Scientist: How does a small helical protein grip a surface where greasy side chains lie among charged ones, beside a loop with exposed backbone? That is the problem at this site on a HepT family RNase toxin, from a type VII toxin-antitoxin system of Thermoproteaceae.

The target is: MAVIGRLLRIIEEREALLDRYSPDELSDIKTYYSAIYLLQTQAQALIDLAQRAATLMGMEVSGYVDAGEKLSILGVISPEDLRLYKSIVTFRNIVVHQYAVVDLEVIRRIIANKEYRKVTELARKIASRINDP

The starting minibinder is: MKMSKEEKKVEKLLDELYEFLLFVAPNPENLEKVYKRVKKLVLEYVRKNGKLPEEILKKAMKTLQKAVIDEENIEKAIKELEELIKKFEKENQ

Backbone model:
């Protein structure tokens, strides 16, 4: 079974679950942590997908940001896509390292504006360029 | 003058948060101005004192997020960060 296909399904499943939240529900602490977990795992799955894609195209990948840079060098993603990818990596790093408490209102904006759909769109763009048998 | 290891670490964290906040910023120019002000205050502290207390780092990151979610209170948040820095500087003397 193809790794890219499995990662894309994970990303899409996280989006579908995130779609079920309203911004108002995030005042509940359990709902808030669930949304954070879904966003974090969606971001991680995209990073894993980018690393796999760059590796399948013959690149050596030395870290999360490097995967996106290699895909940009290969023309798989645009400079604008690379900026988005880097912002997704930084979100994941901030959440994992616990150096900042991400403000509830930032998360509400992500949910209200469905910004997480950009993660799925980028994942689909990368996956469409890769033949992963 | 070369930046210390602590200065580089702190700068990286602030730059990463700024890059993330551009993802959701309604006013990227305002976010950039706030980011530069916060970064200057924090890195000057590290340059003078060698380390950044976690409390200052957390306040700096919250202040950056206010540039996205509560633009009206940005100046108040920056003043609160400055007051926190002054508090820690007195404790080091």
């Amino acid at each position: 079974m193809a790794v890219i296909g499995r990662l894309l399904r994970i990303i899409e499943e996280r989006e579908a679950l995130l779609d079920r939240y309203s911004p108002d529900e995030l005042s509940d602490i359990k709902t808030y942590y669930s949304a954070i977990y879904l966003l974090q795992t969606q971001a991680q799955a995209l990073i894993d997908l980018a690393q796999r894609a760059a590796t399948l195209m013959g690149m050596e990948v030395s870290g999360y940001v490097d995967a996106g840079e290699k895909l940009s060098i290969l023309g798989v993603i645009s400079p604008e896509d690379l900026r988005l990818y880097k912002s997704i990596v930084t979100f994941r790093n901030i959440v994992v390292h616990q150096y900042a408490v991400v403000d509830l209102e930032v998360i509400r904006r992500i949910i209200a504006n469905k910004e997480y759909r950009k993660v799925t769109e980028l994942a689909r763009k990368i996956a469409s360029r890769i033949n992963d048998p | 003058m070369k930046m210390s290891k602590e200065e580089k670490k702190v700068e990286k964290l602030l730059d990463e948060l700024y890059e993330f906040l551009l993802f959701v910023a309604p006013n990227p120019e305002n976010l950039e101005k706030v980011y530069k002000r916060v970064k200057k205050l924090v890195l000057e502290y590290v340059r003078k004192n060698g380390k950044l207390p976690e409390e200052i780092l957390k306040k700096a990151m919250k202040t950056l997020q206010k540039a996205v979610i509560d633009e009206e209170n940005i100046e108040k948040a920056i003043k609160e960060l400055e007051e926190l820095i002054k508090k820690f500087e007195k404790e080091n003397q």

Colleague: The binder's first helix lies across the target's helices, while its third meets the loop from Tyr99 to Asp103 and the helix that follows. All structures and changes in binding here are computed predictions, with no laboratory measurement behind them.

Scientist: The first candidate changes the binder's leucine 13 to histidine and phenylalanine 23 to tyrosine. Leu13 rests on target Tyr99, and Phe23 on target Leu84, Glu115 and Lys118. What happens?

Colleague: Predicted affinity is essentially unchanged, so neither is kept. His13 still meets Tyr99, while Tyr23 adds target Ser87 and a hydrogen bond to the Glu115 backbone. Together, these bring no evident benefit.

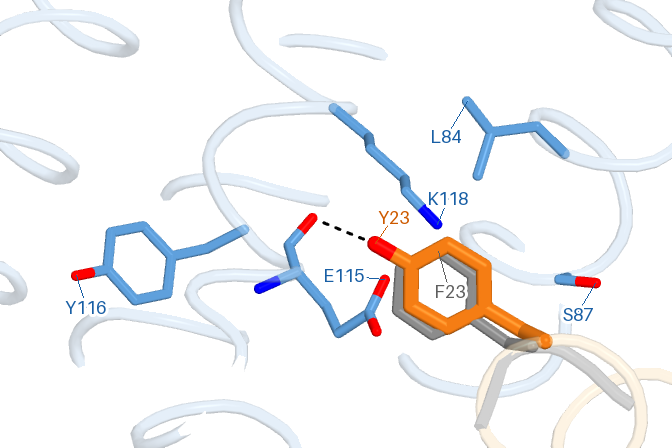
Phenylalanine 23 to tyrosine near target Leu84, Ser87, Glu115 and Lys118, with the old side chain gray, the new one orange and target residues blue. Throughout, dashed lines are the polar contacts of just the one model drawn; some don't hold up in repeat predictions, and the text doesn't count them.

Scientist: What about lysine 9 to arginine, in the first helix? The lysine only grazes target Tyr99.

Colleague: Binding is predicted to stay about the same, and the lysine remains. Arg9 finds no lasting partner, so this charge-preserving swap probably falls outside the interface.

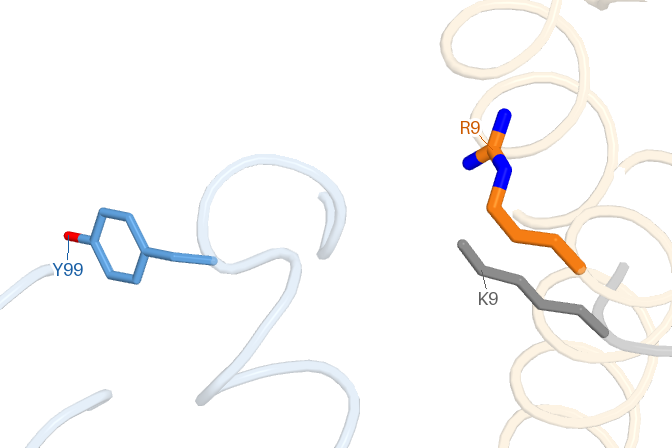
Lysine 9 to arginine, with target Tyr99.

Scientist: And phenylalanine 23 to tryptophan, at the position touching target Leu84, Glu115 and Lys118?

Colleague: Predicted affinity is much higher, and this becomes the working design. Trp23 keeps Leu84 and Glu115, leaves Lys118, and reaches target Ile88, Phe91, Ile110 and Val119. Binder Glu19 and Phe20 gain contacts too. The double ring probably fills a hydrophobic hollow that the single rings of phenylalanine and tyrosine leave partly empty.

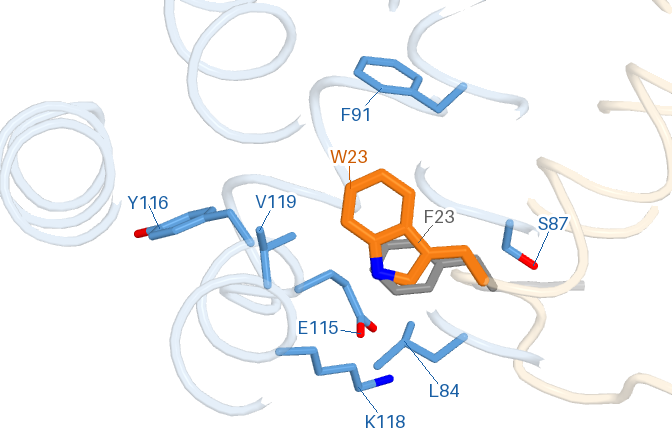
Phenylalanine 23 to tryptophan among target Leu84, Phe91, Glu115 and Val119.

Scientist: Nearby, Leu21 leans against target Val106. How does leucine 21 to histidine fare?

Colleague: It is predicted to bind far worse, so leucine stays. No reliable bound arrangement emerges, leaving no new contacts to inspect. A polar ring may be a poor replacement for a hydrocarbon chain against valine.

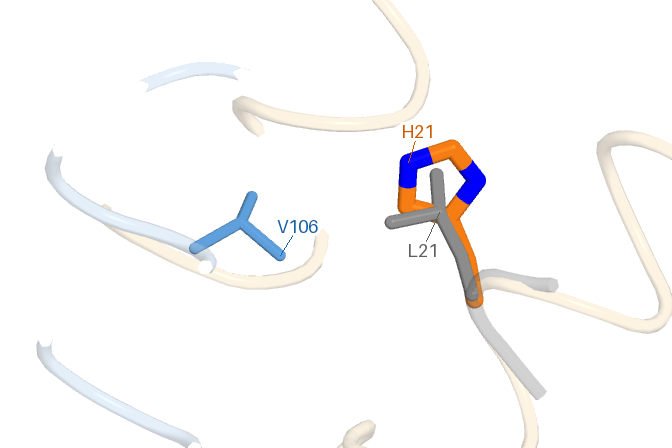
Leucine 21 to histidine, with target Val106.

Scientist: In the third helix, take methionine 61 to leucine with glutamine 65 to glutamate. Met61 touches target Ala100. Gln65 hydrogen-bonds to the target backbone at Val101 and Asp103, and contacts Val102, Asp103 and Val106.

Colleague: The pair is predicted to destabilize the complex and is set aside. Leu61 just brushes Val101. Glu65 loses the Val101 bond and puts negative charge near Asp103, although binder Lys62 gains a salt bridge to that aspartate. Glutamate lacks glutamine's hydrogen-bond donor, a plausible cause, but the two substitutions cannot be separated here.

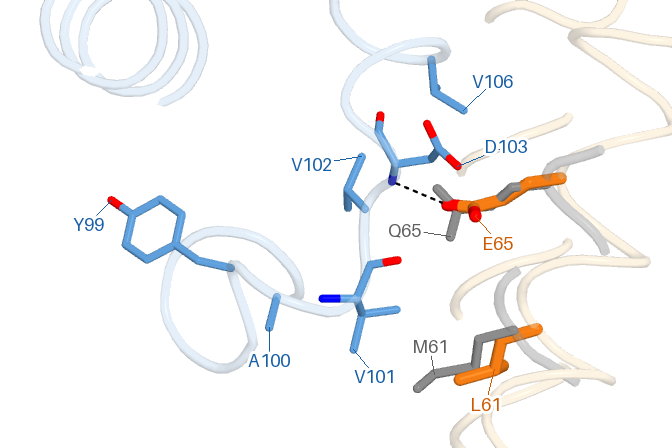
Glutamine 65 to glutamate and methionine 61 to leucine, beside the target loop from Tyr99 to Asp103.

Scientist: Suppose the amide that bonds to that loop is retained, with glutamine 65 to asparagine alone?

Colleague: Predicted affinity is lower, and glutamine stays. Asn65 makes both backbone hydrogen bonds but no longer touches target Val102. Being one carbon shorter, it may achieve those bonds only with a less comfortable fit.

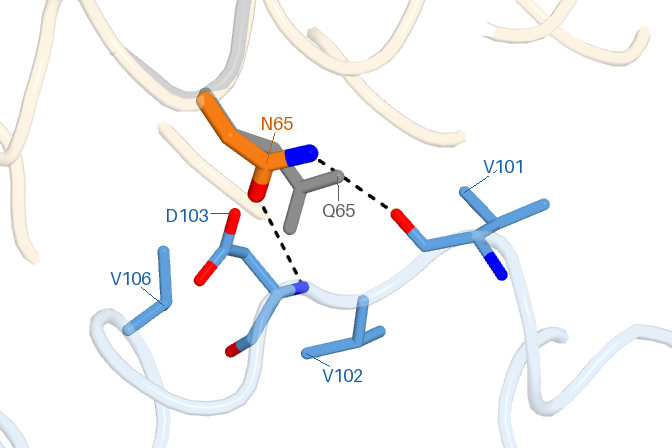
Glutamine 65 to asparagine, with target Val101, Val102, Asp103 and Val106.

Scientist: Binder Phe20 sits among target Thr90, Phe91, Ile94, Val102, Val106 and Ile110. What does phenylalanine 20 to tyrosine do?

Colleague: That is predicted to diminish binding, so it is dropped. Tyr20 loses Val102 and Ile110, and a salt bridge from binder Lys62 to target Asp103 does not make up the difference. The hydroxyl probably finds neither room nor a good partner in this nonpolar pocket.

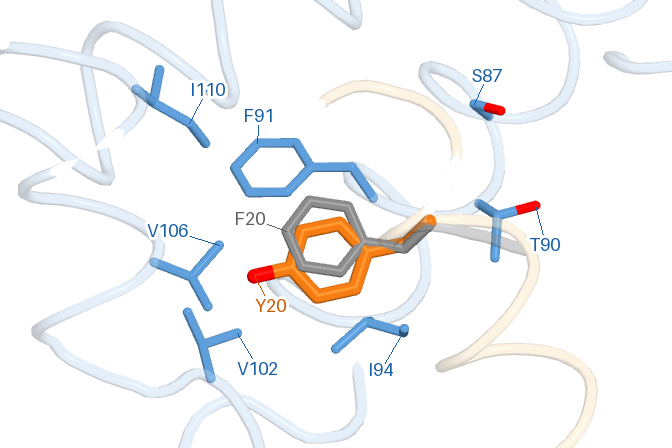
Phenylalanine 20 to tyrosine among target Phe91, Ile94, Val102, Val106 and Ile110.

Scientist: And valine 24 to isoleucine? The valine touches target Ile110 and Glu115.

Colleague: This candidate is predicted to bind better and becomes the working design. Ile24 has the same partners, and binder Ile69 loses its contact with target Asp103, so the contacts do not explain the gain. The extra carbon may simply make for snugger packing.

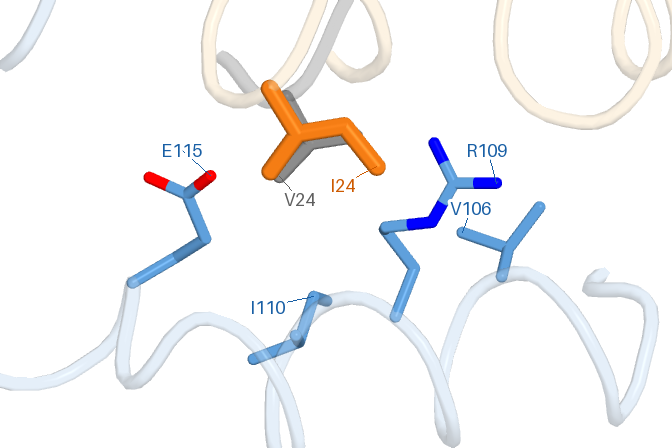
Valine 24 to isoleucine, near target Ile110 and Glu115.

Scientist: Consider leucine 17 to asparagine with isoleucine 69 to glutamate. Leu17 lightly touches target Ile94 and Val101. Ile69 rests on target Glu105 and Val106, with a backbone hydrogen bond to Arg109.

Colleague: Predicted affinity is much lower, and neither is kept. Asn17 has no stable target contact, and Glu69 retains only packing against Arg109. Binder Gln65 loses its bond to target Val101, despite new contacts for binder Trp23 and Pro28. Replacing two hydrophobic side chains may shift the binder, though either could be mainly responsible.

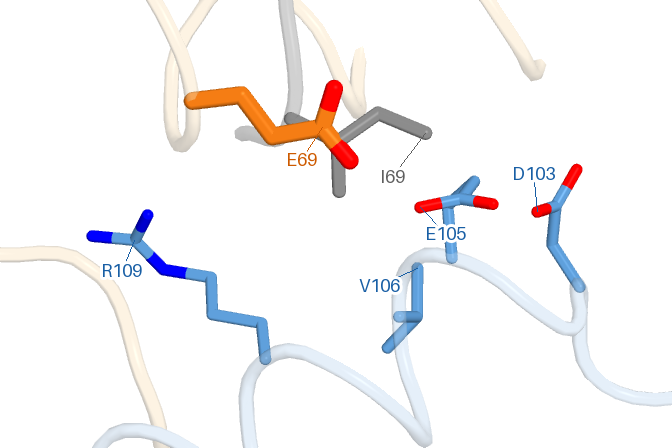
Isoleucine 69 to glutamate, with target Glu105, Val106 and Arg109.

Scientist: What of glutamate 19 to serine with tryptophan 23 to lysine? Glu19 touches target Lys86 and Thr90 and has a backbone hydrogen bond to Ser87. Trp23 fills its hollow and bonds to the target's Glu115 backbone.

Colleague: They are predicted to destabilize the complex severely, and are discarded. The binder has no dependable placement. Putting a charged, flexible chain where the large ring sat is the likelier cause, but the serine may contribute.

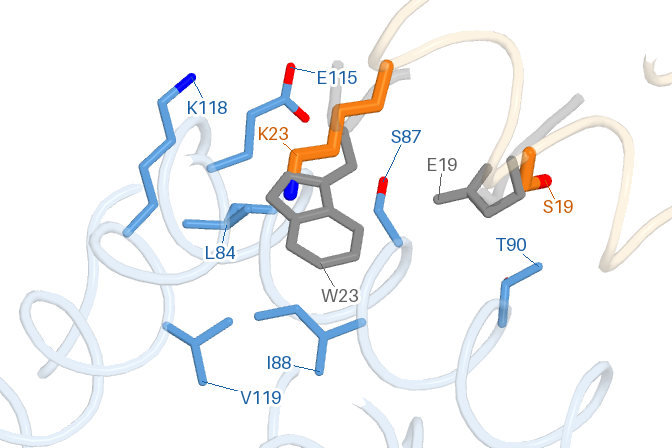
Tryptophan 23 to lysine and glutamate 19 to serine, near target Leu84, Ser87, Ile88, Thr90 and Val119.

Scientist: How about phenylalanine 20 to lysine with tryptophan 23 to asparagine? Both rings touch target Phe91 and Ile110, among others.

Colleague: This candidate is predicted to bind far worse, again without a trustworthy bound structure, so both rings stay. Charged and polar groups presumably cannot replace their hydrophobic packing, though the share of each is unknown.

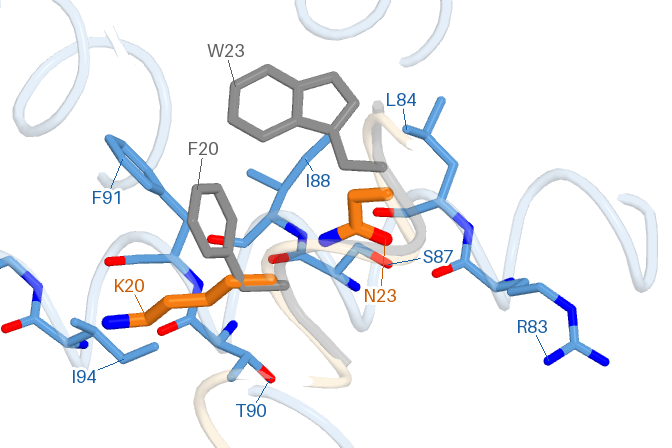
Tryptophan 23 to asparagine and phenylalanine 20 to lysine, overlaid on the earlier design's pose near target Leu84, Ile88, Phe91 and Ile94.

Scientist: Then glutamine 65 to histidine? In this working design, the glutamine bonds to the target's Val101 and Asp103 backbone and touches Asp103 and Val106.

Colleague: Predicted affinity is far lower, so it is not adopted. His65 keeps the packing and the Asp103 bond but loses the Val101 bond, while binder Ile24 picks up Val106. Taken with glutamate and asparagine, this suggests the loop needs both glutamine's amide and its reach.

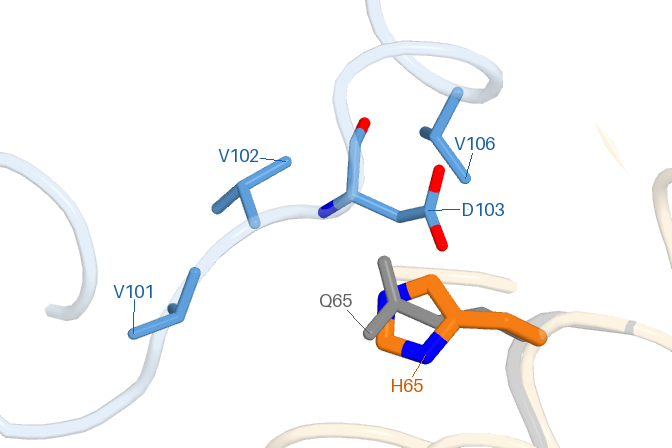
Glutamine 65 to histidine, with target Val101, Val102, Asp103 and Val106.

Scientist: Ile56, in the binder's third helix, has no consistent target contact. What comes of isoleucine 56 to valine?

Colleague: Predicted affinity hardly moves, and isoleucine remains. Val56 also stays clear of the target, so the missing carbon seems to matter little to the interface.

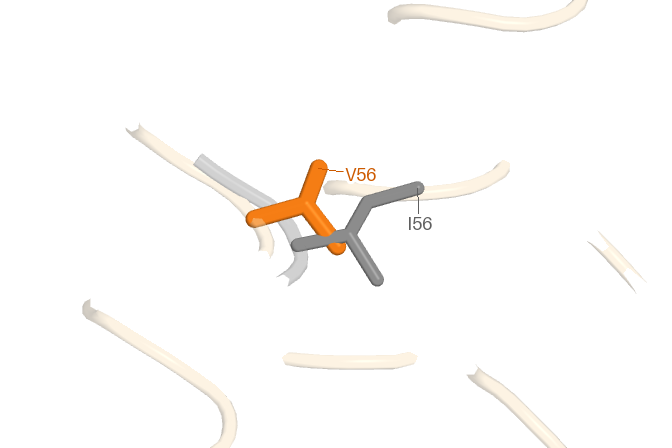
Isoleucine 56 to valine, with no target residue near enough to draw.

Scientist: And leucine 22 to serine? The leucine only skims target Arg83 and Ser87.

Colleague: It is predicted to diminish binding and is left out. Ser22 still skims Ser87, and binder Phe20 and Trp23 each gain an interaction. However, Trp23 loses target Ile110 and its bond to Glu115. Leucine may help seat the neighboring tryptophan.

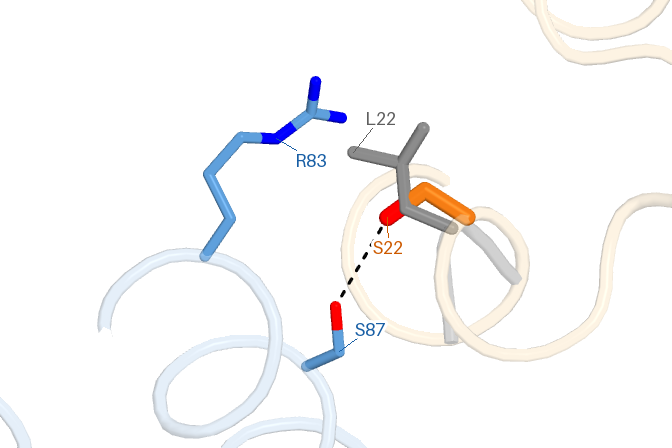
Leucine 22 to serine, with target Arg83 and Ser87.

Scientist: Binder Glu16 lies against target Thr90. What about glutamate 16 to aspartate?

Colleague: The substitution is predicted to stabilize the complex and joins the working design. Asp16 touches both Thr90 and target Ile94, while binder Phe20 gives up Thr90. Since the charge is unchanged, the shorter chain probably fits this edge better.

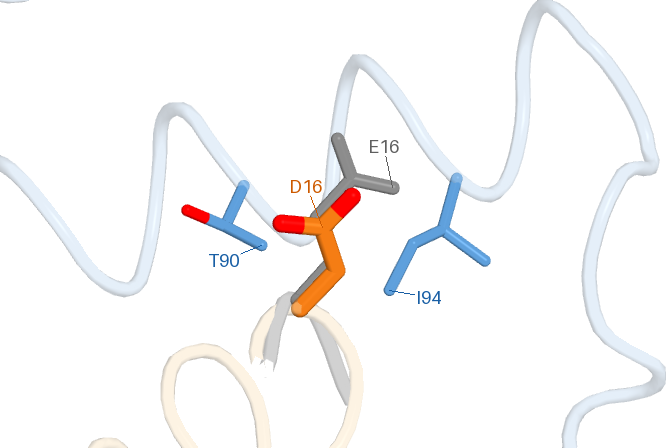
Glutamate 16 to aspartate, with target Thr90 and Ile94.

Scientist: Next door, Leu17 makes only glancing contact with target Ile94. How does leucine 17 to methionine compare?

Colleague: It is predicted to bind about as well, so leucine is retained. Met17 brushes Ile94 and target Ala100 and Val101, while binder Leu21 loses target Val106. Either nonpolar chain seems adequate here.

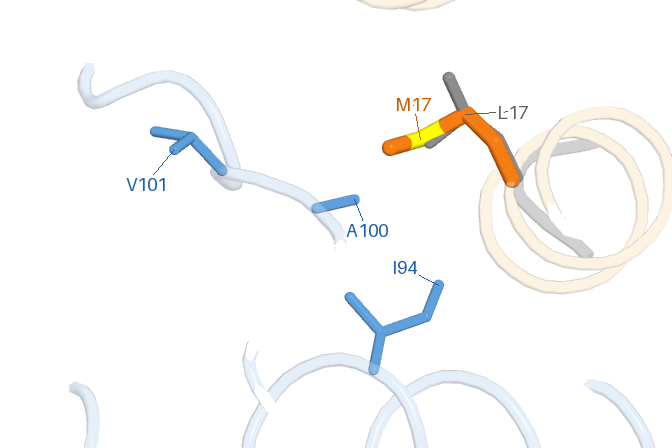
Leucine 17 to methionine, with target Ile94, Ala100 and Val101.

Scientist: Take leucine 13 to valine with methionine 61 to serine. Leu13 now has no persistent target contact, and Met61 only grazes target Val101.

Colleague: Together they are predicted to boost binding, and both enter the working design. Val13 lightly touches target Tyr99 and Ala100, and Ser61 has no steady partner. Binder Lys12 and Asp16 now pack against Tyr99, with Asp16 also hydrogen-bonding to it. Smaller side chains may let the loop settle closer, but neither substitution can be credited alone.

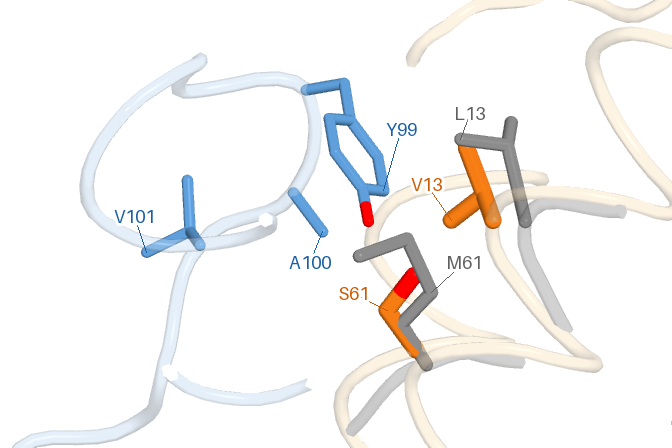
Leucine 13 to valine and methionine 61 to serine, beside target Tyr99, Ala100 and Val101.

Scientist: What about valine 13 to threonine with glutamate 19 to arginine? Val13 has those light loop contacts, and Glu19 still meets target Lys86, Ser87 and Thr90.

Colleague: Predicted affinity is lower, so neither is carried forward. Both new residues keep the old contacts, but Arg19 brings positive charge close to Lys86, and binder Lys12 loses target Tyr99. Repulsion is a reasonable explanation, although the more polar threonine could also matter.

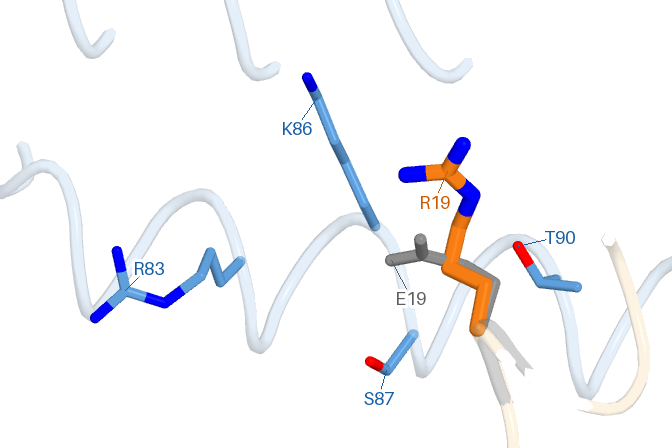
Glutamate 19 to arginine, with target Lys86, Ser87 and Thr90.

Scientist: Which design is the best overall?

Colleague: The one combining leucine 13 to valine, glutamate 16 to aspartate, phenylalanine 23 to tryptophan, valine 24 to isoleucine and methionine 61 to serine. It is predicted to bind far better than the starting binder, with a confidently modelled interface.

Its sequence is: MKMSKEEKKVEKVLDDLYEFLLWIAPNPENLEKVYKRVKKLVLEYVRKNGKLPEEILKKASKTLQKAVIDEENIEKAIKELEELIKKFEKENQ

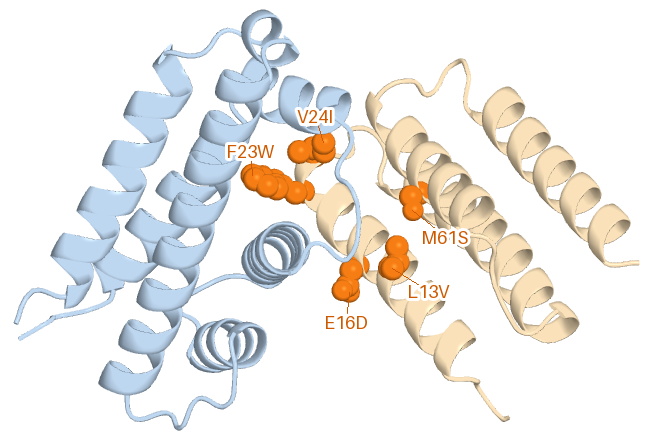
The final complex, with the target pale blue, the binder pale orange and side chains that differ from the start as orange spheres.

Scientist: So what does this target want from a binder?

Colleague: The predictions favor a hydrophobic center on the first helix. Binder Trp23 fills the hollow lined by target Leu84, Ile88, Phe91, Ile110 and Val119, and Phe20 occupies the adjoining pocket. Leu21 and Ile24 extend that packing, with Leu22 apparently in support. On the third helix, they favor Gln65, whose amide reaches the loop backbone, and, less certainly, nonpolar Ile69 against target Val106.

At the rim, they favor a short acidic Asp16 near target Thr90 and Tyr99, and the smaller Val13 and Ser61 as a pair. The things to avoid are polar or charged replacements in the hydrophobic center, even a hydroxyl on Phe20, and changes to the length or chemistry of Gln65. Like charges facing target Lys86 or Asp103 also look unfavorable, though that evidence comes only from paired substitutions.